The starting design was an antibody Fv that had no well-defined seat on its target, a colicin D immunity protein domain-containing protein from Companilactobacillus. All structures and binding outcomes here came from computational prediction, not from measurement.

Target: MIINEVLNSEEINFLEEHISNVNYNRELTSDEFEDFYSKVEDLYTLQGFDESYDLNDIGKAAEPIIDKLAKY

Starting design, with each chain numbered sequentially: VH: EVQLVESGGGLVQPDGSLRLSCAVSGYTRLKGLFLNWIRQAPGKGLEWVASVLPNGEEHYNPSVKGRITISRDDSKNTFYLQMNSLRAEDTAVYYCARLELEGRRLLEEVWGQGTLVTVSS VL: DIQLTQSPSSLSASVGDRVTITCRASQSLTSGGNKKLNWYQQKPGKAPKLLIYAADDLQSGVPSRFSGSGSGTDFTLTISSLQPEDFATYYCQQRLSLPKTFGQGTKVEIK

Structure prediction before any mutation:
Amino acid sequence: MIINEVLNSEEINFLEEHISNVNYNRELTSDEFEDFYSKVEDLYTLQGFDESYDLNDIGKAAEPIIDKLAKY
Amino acid sequence: EVQLVESGGGLVQPDGSLRLSCAVSGYTRLKGLFLNWIRQAPGKGLEWVASVLPNGEEHYNPSVKGRITISRDDSKNTFYLQMNSLRAEDTAVYYCARLELEGRRLLEEVWGQGTLVTVSS
Amino acid sequence: DIQLTQSPSSLSASVGDRVTITCRASQSLTSGGNKKLNWYQQKPGKAPKLLIYAADDLQSGVPSRFSGSGSGTDFTLTISSLQPEDFATYYCQQRLSLPKTFGQGTKVEIK
């Protein structure tokens, strides 16, 4: 799977702001995809919520990305 | 089958200190995890004490200003409530409660059985 | 701080009765279309149990005889047909702002 073929430029820019060491233009192995997906899930679960139990801006941006990636 | 077990309660003198533990066991999905400490004085209502958010941010009730700190030890899957300069009004059953969310939906809220702290002169 | 006032403070009822409990907030609990009010049940010697979140969303595993309604500052918990296991104390809680606060409780007793 090549991430740039699944996600749009806005989604990739968002991920680049929060996650490092990801190649968006190269075919990922299954292990590399699992590592990447885990990083996006961690971003969502650790940084995506506020004190009122609502999604913040990070959570709102990450949730649809997770939904797209869960299909693969 | 997530379970929370509070411990560390007991009898303590005014101005004393006590550390409560909240041990989390069972299968858990760690997404959107919040932990709260709530207390209930005998025969009284519920009072929120402190929270830790999934990102590690800590929030405290002003009523416990400077006397209470929350912490965690991920290797033991345990949260702590350090209580200092204890007063009679701190006498209560202390509960920990864990919330797990997925998006805006509450998947689970689990409470422990509580541990009693008695501050007596 | 947001104050929550429940009414009544206590009531006596029989099995099968319809019970209504109100919670009034000192300011609106609606933010962005979300209603930041929960309802809890507590039996003697036990931890509270969440019944309803977001004012009207029934928590998984809670019987359908429990329902919540309201918006703004006025909220209601209804038990449509009281059962023996429903004799308990009920609390509302707001999660709009810190400190998170609870109502004083409503005790439902056997008549």
């Amino acid at each position: 799977m090549i991430i740039n073929e699944v996600l749009n430029s806005e989604e990739i820019n968002f991920l680049e702001e929060h996650i490092s060491n990801v190649n968006y233009n190269r075919e990922l192995t299954s292990d590399e995809f699992e590592d990447f997906y885990s990083k996006v899930e961690d971003l969502y679960t650790l940084q995506g919520f506020d004190e009122s139990y609502d999604l913040n801006d990070i959570g709102k941006a990450a949730e649809p990305i997770i939904d797209k990636l869960a299909k693969y | 089958e997530v379970q929370l077990v509070e411990s560390g309660g007991g009898l303590v003198q005014p101005d004393g200190s006590l550390r409560l533990s909240c041990a989390v066991s069972g299968y858990t999905r760690l997404k959107g995890l919040f932990l709260n400490w709530i207390r209930q004085a005998p025969g009284k209502g519920l009072e929120w004490v402190a929270s830790v958010l999934p990102n590690g941010e800590e929030h405290y009730n002003p009523s416990v200003k400077g006397r209470i700190t929350i912490s965690r030890d991920d290797s033991k899957n345990t949260f702590y409530l350090q209580m200092n300069s204890l007063r009679a009004e701190d006498t209560a059953v202390y509960y920990c409660a864990r919330l797990e969310l997925e998006g805006r939906r509450l998947l689970e809220e689990v409470w422990g059985q509580g541990t009693l702290v008695t501050v007596s002169s | 701080d947001i104050q929550l006032t429940q009414s009544p403070s206590s009531l006596s009822a029989s099995v099968g009765d319809r019970v209504t409990i109100t919670c009034r907030a000192s300011q609106s609990l609606t933010s962005g279309g979300n209603k930041k009010l929960n309802w809890y049940q507590q039996k003697p010697g036990k931890a509270p149990k969440l019944l309803i979140y977001a004012a009207d969303d029934l928590q998984s595993g809670v019987p359908s005889r429990f329902s919540g309604s309201g918006s703004g500052t006025d909220f209601t918990l209804t038990i449509s047909s009281l059962q023996p296991e429903d004799f308990a104390t009920y609390y509302c809680q707001q999660r709009l702002s810190l400190p998170k606060t609870f109502g004083q409780g409503t005790k439902v007793e056997i008549k």

The first candidate changed heavy asparagine 55 to glutamine in CDR-H2 and was predicted to bind worse than the start. The amide gained a methylene of reach, but neither version docked reliably enough to explain the difference.

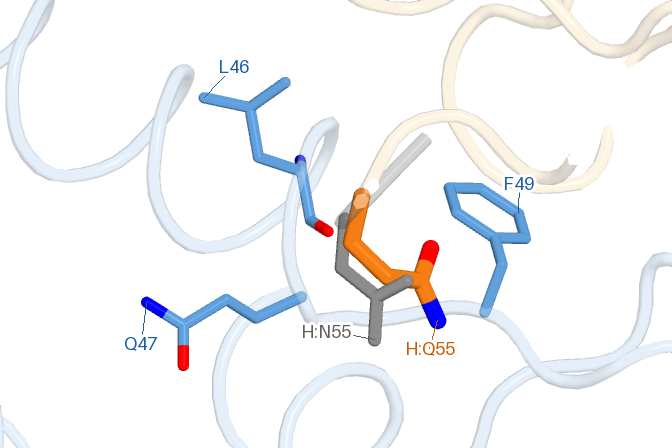
Heavy asparagine 55 to glutamine, with the old side chain gray, the new one orange, and target Leu46, Gln47 and Phe49 blue. Throughout, dashed lines are the polar contacts of just the one model drawn; the text counts only contacts that most of the models share.

Swapping heavy leucine 53 to arginine, also in CDR-H2, was expected to give a weaker binder. A charge replaced a hydrocarbon, and the Fv's placement stayed uncertain.

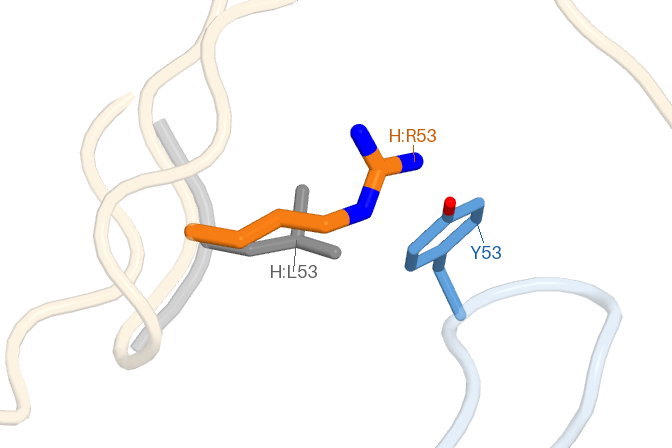
Heavy leucine 53 to arginine near target Tyr53, with the old binder overlaid on the new pose.

Heavy phenylalanine 34 to leucine, asparagine 55 to lysine and glycine 103 to proline, one in each heavy CDR, were together predicted to be harmful. No dependable interface emerged to show why.

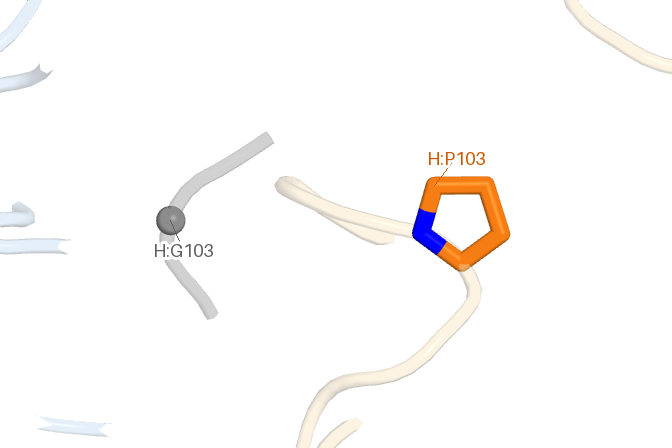
Heavy glycine 103 to proline, overlaid on the new pose, with no target residue close enough to draw.

With heavy leucine 101 to histidine in CDR-H3, the Fv was predicted to bind more weakly. The more polar ring left the docking unresolved.

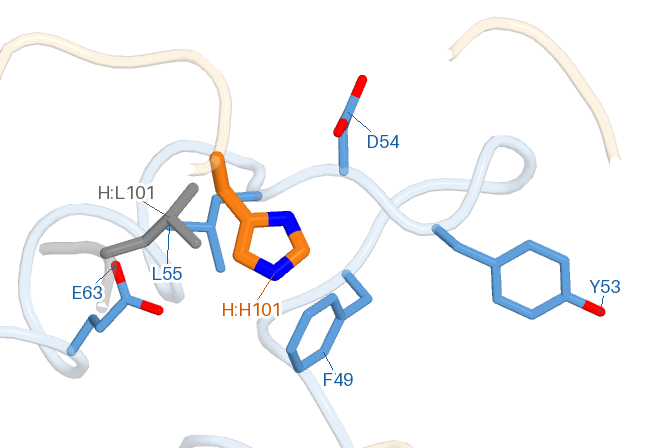
Heavy leucine 101 to histidine, overlaid on the new pose near target Phe49, Tyr53 and Leu55.

The next candidate combined heavy lysine 31 to phenylalanine, proline 54 to valine and leucine 101 to arginine, again across the heavy CDRs, and was predicted to bind worse. It also lacked a definite orientation, and the start remained the incumbent.

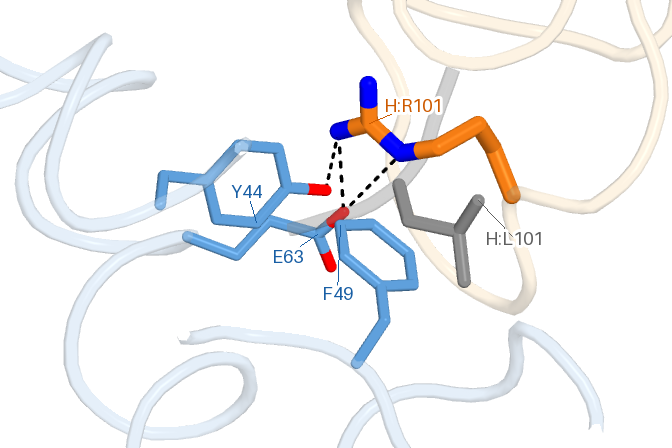
Heavy leucine 101 to arginine, overlaid on the new pose near target Tyr44, Phe49 and Glu63.

Heavy leucine 30 to glycine, heavy glycine 103 to arginine and light tyrosine 53 to phenylalanine were jointly expected to make a stronger binder, which became the incumbent. Now there was an interface to read. Heavy Arg103 in CDR-H3 hydrogen-bonded through its backbone to target Tyr44, while light Phe53, a framework residue, lay against target Tyr53. Heavy Gly30 in CDR-H1 made no lasting contact. Any of the three swaps could have helped settle the complex.

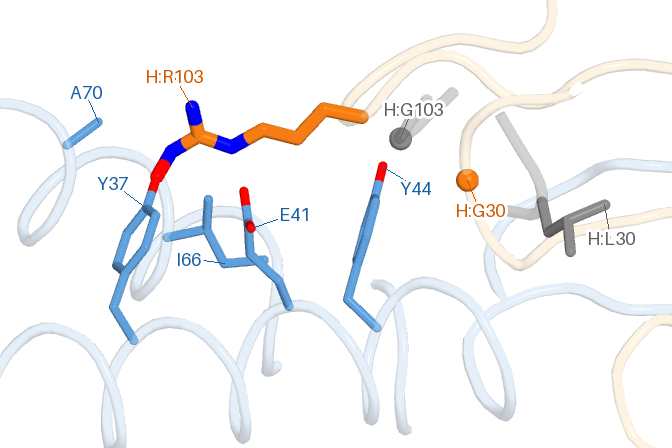
Heavy glycine 103 to arginine and leucine 30 to glycine, overlaid on the new pose with target Glu41, Tyr44 and Ile66.

Changing light phenylalanine 53 to leucine was predicted to be harmless but brought no gain, so the incumbent stayed. Leucine did not keep the contact with target Tyr53, and heavy Phe34 came away from target Phe49. Apparently neither contact was essential.

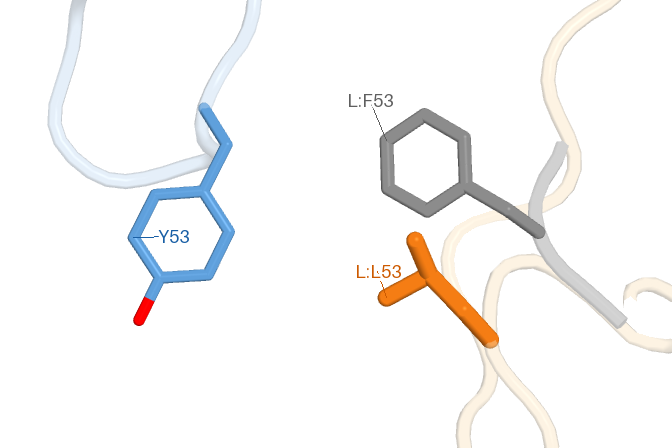
Light phenylalanine 53 to leucine beside target Tyr53.

A candidate carrying heavy phenylalanine 34 to leucine, heavy leucine 101 to isoleucine and light leucine 98 to methionine was predicted to bind more weakly. In the incumbent, heavy Phe34 touched target Phe49 and Tyr53, heavy Leu101 met the same Phe49, and light Leu98 in CDR-L3 rested on target Glu51. All the replacements were hydrophobic, yet the docking became uncertain, suggesting that shape mattered at one or more of these sites.

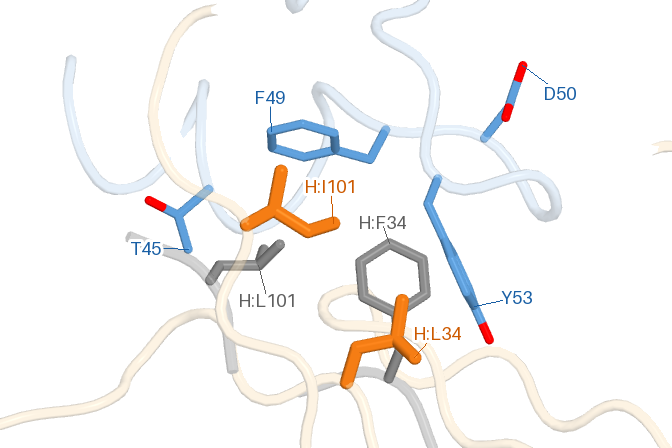
Heavy leucine 101 to isoleucine and phenylalanine 34 to leucine around target Phe49 and Tyr53.

Heavy lysine 31 to arginine, arginine 103 to methionine and leucine 106 to phenylalanine were predicted to be harmful as a set. Heavy Lys31 had formed a salt bridge with target Asp42, heavy Arg103 had supplied the backbone bond to target Tyr44, and heavy Leu106 in CDR-H3 had no regular partner. The new residues could in principle have kept those interactions, so the contacts did not explain why the pose lost definition.

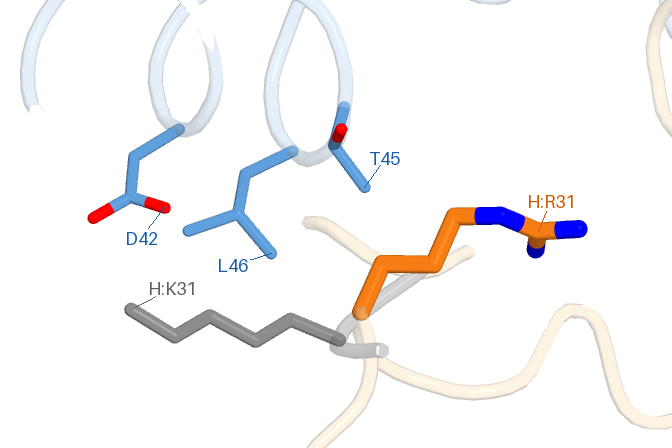
Heavy lysine 31 to arginine, laid onto the earlier pose near target Asp42, Thr45 and Leu46.

After heavy leucine 33 to isoleucine and light leucine 98 to isoleucine, the Fv was predicted to bind more tightly, and both swaps were kept. Heavy residue 33 in CDR-H1 had no consistent target contact in either form, and light Ile98 leaned on target Glu51 as leucine had. Branching nearer the backbone may have steadied the loops, although the contacts offered no explanation.

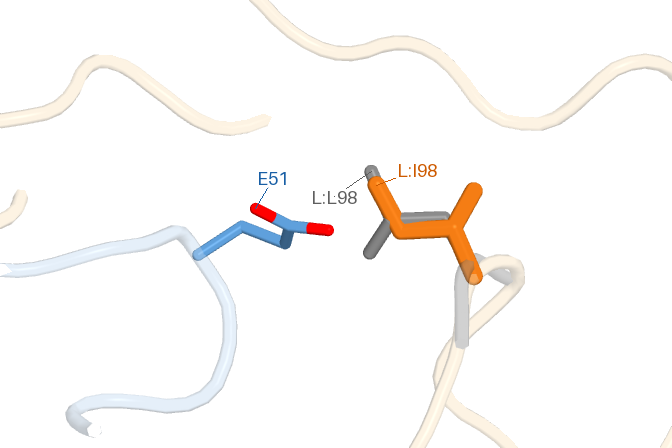
Light leucine 98 to isoleucine beside target Glu51.

Pairing light isoleucine 98 to lysine with light lysine 100 to asparagine was expected to yield a far weaker binder. Besides the packing of light Ile98 on target Glu51, CDR-L3 had used Lys100 to hydrogen-bond to that glutamate's backbone and to target Tyr53. Asparagine may have been too short to substitute, and even with a new lysine that might have attracted the glutamate, no clear binding mode survived.

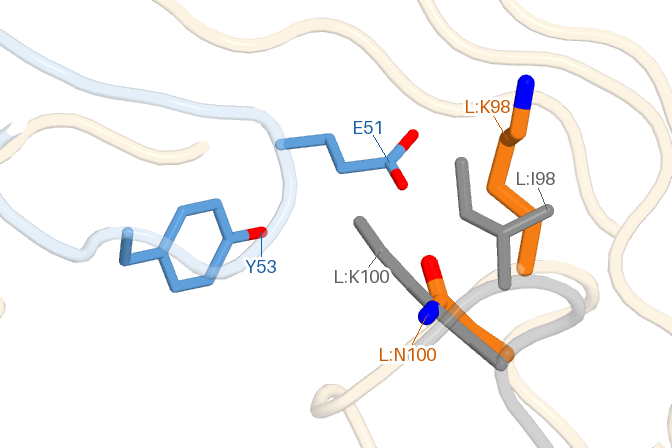
Light isoleucine 98 to lysine and lysine 100 to asparagine with target Glu51 and Tyr53.

The candidate with heavy lysine 31 to tyrosine, asparagine 55 to threonine and leucine 99 to isoleucine was predicted to bind much worse and could not be placed reliably. Heavy Lys31 had paired with target Asp42 and touched target Leu46. Heavy Asn55 had made a main-chain hydrogen bond with that leucine and contacted target Gln47, while heavy Leu99 in CDR-H3 sat against target Tyr53. The lost charge, the bulky ring or the newly branched side chains could each have disturbed this fit.

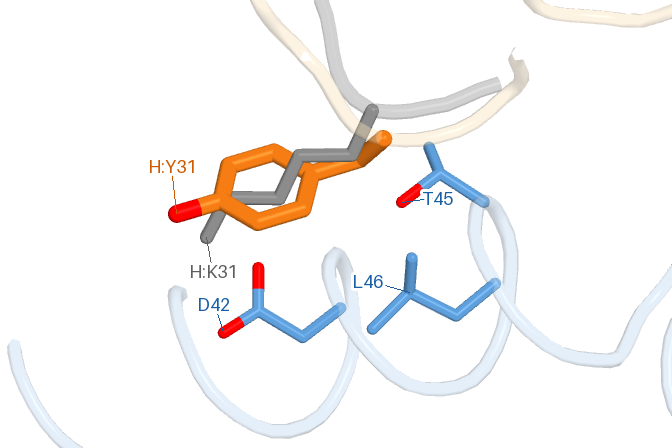
Heavy lysine 31 to tyrosine near target Asp42, Thr45 and Leu46.

Heavy phenylalanine 34 to histidine, together with heavy proline 54 to leucine, was predicted to be very harmful. The phenylalanine had lain against target Tyr53 and the proline against target Leu46, and without them the placement became doubtful. A more polar ring in CDR-H1 or a less rigid CDR-H2 was a plausible cause.

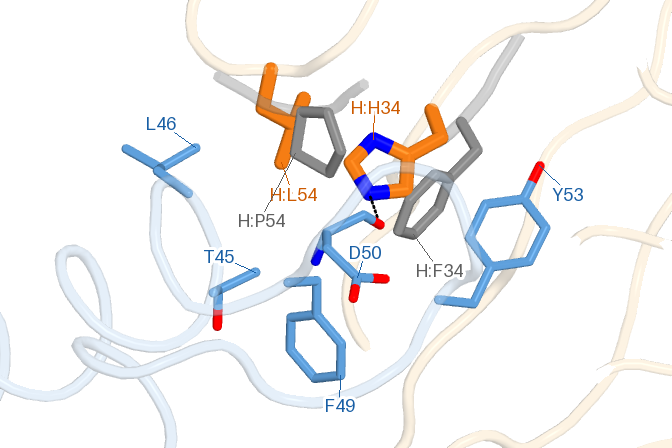
Heavy phenylalanine 34 to histidine and proline 54 to leucine near target Leu46, Phe49 and Tyr53.

On its own, heavy glycine 32 to alanine in CDR-H1 was predicted to be helpful, and it was carried forward. Glycine had only grazed target Thr45, whereas alanine nestled against target Phe49. The salt bridge from heavy Lys31 to target Asp42 disappeared, so a methyl group against an aromatic ring, perhaps with a stiffer loop, seemed to outweigh that ion pair.

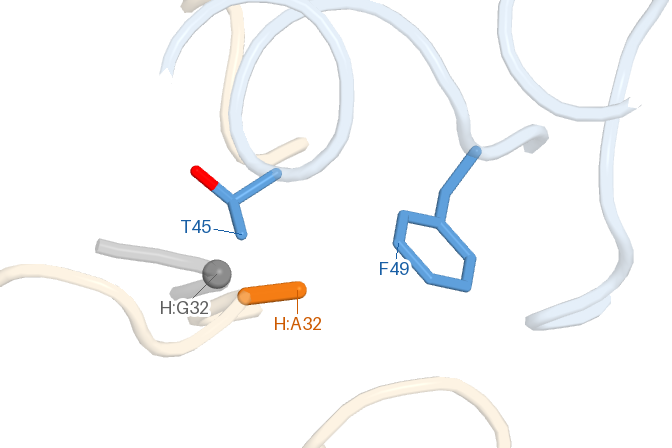
Heavy glycine 32 to alanine beside target Thr45 and Phe49.

Heavy leucine 53 to asparagine plus heavy arginine 103 to isoleucine gave a candidate predicted to bind far more weakly. Heavy Leu53 had spanned target Asp50 and Glu51, but asparagine touched only the glutamate. Heavy Arg103, which by now lay along target Tyr44, had formed a salt bridge with target Asp67. Isoleucine contacted target Glu41, Tyr44 and Ile66 but carried no charge. Heavy Arg104 took over the bridge and ceded target Leu55 to heavy Arg105, a rearrangement that apparently failed to compensate.

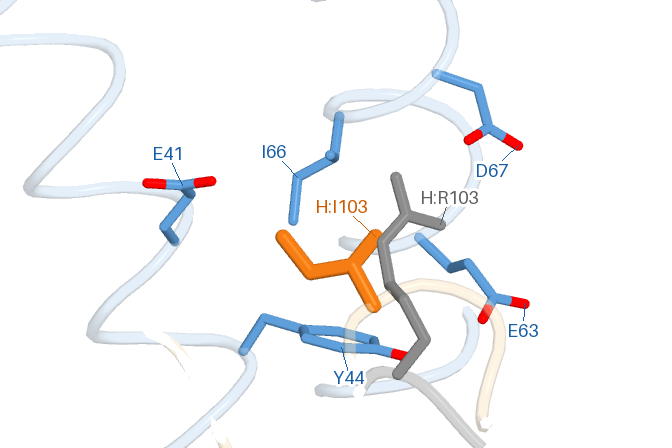
Heavy arginine 103 to isoleucine among target Glu41, Tyr44, Ile66 and Asp67.

With heavy glutamate 108 to glutamine and light arginine 95 to isoleucine, the Fv was predicted to bind better and replaced the incumbent. Heavy residue 108 in CDR-H3 had no persistent target contact before or after. Light Ile95 in CDR-L3 kept the backbone bond to target Ser52 and the packing against target Tyr53. The arginine's side-chain bond to the serine's backbone was lost, but light Lys36 supplied one instead. Isoleucine may have suited the aromatic neighbour better, though neither swap was tested alone.

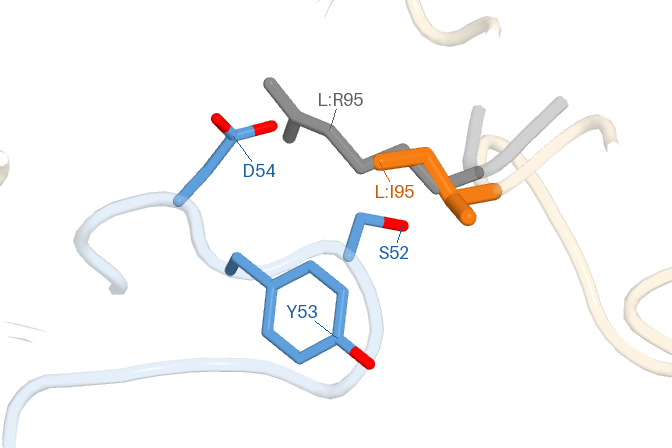
Light arginine 95 to isoleucine beside target Ser52, Tyr53 and Asp54.

That candidate was the best overall, with a confidently modelled interface, and was expected to be a far stronger binder than the start. It had acquired heavy Gly30, Ala32, Ile33, Arg103 and Gln108, and light Phe53, Ile95 and Ile98.

Final design: VH: EVQLVESGGGLVQPDGSLRLSCAVSGYTRGKAIFLNWIRQAPGKGLEWVASVLPNGEEHYNPSVKGRITISRDDSKNTFYLQMNSLRAEDTAVYYCARLELERRRLLQEVWGQGTLVTVSS VL: DIQLTQSPSSLSASVGDRVTITCRASQSLTSGGNKKLNWYQQKPGKAPKLLIFAADDLQSGVPSRFSGSGSGTDFTLTISSLQPEDFATYYCQQILSIPKTFGQGTKVEIK

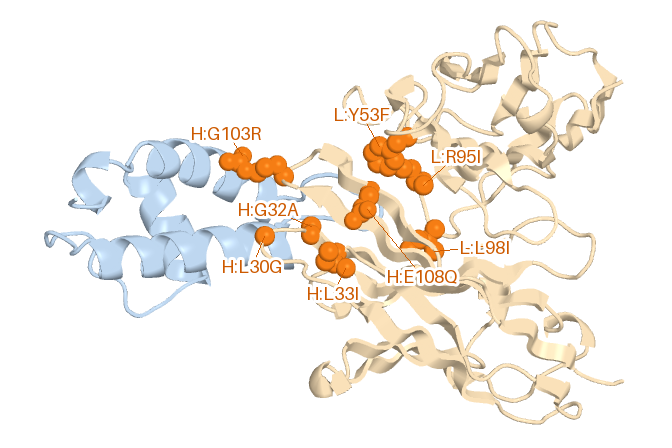
The final complex, with the target pale blue, the binder pale orange, and side chains that differ from the start as orange spheres.

The predictions favored a hydrophobic cradle for the target loop bearing Phe49 and Tyr53, built from a small heavy Ala32, an aromatic heavy Phe34, and aliphatic heavy Leu99, heavy Leu101 and light Ile95. Light position 53 accepted phenylalanine or leucine. Nonpolar side chains also suited the rim, where heavy Leu53 and light Ile98 met target Glu51 and heavy Pro54 met target Leu46.

Around this core, the favored design placed hydrogen bonds from heavy Asn36 and light Lys100 to target Tyr53, from the CDR-L3 backbone to target Ser52, and from the heavy Asn55 backbone to target Leu46. Positive side chains answered the target's acids: heavy Arg103 at Asp67, heavy Arg104 at Glu63 and light Lys36 at Asp54. The predictions argued against polar or charged replacements at heavy 34, 53 and 101 or light 98, and against giving up heavy Pro54, Asn55 or Arg103 or light Lys100, although most of those warnings rested on swaps made in combination.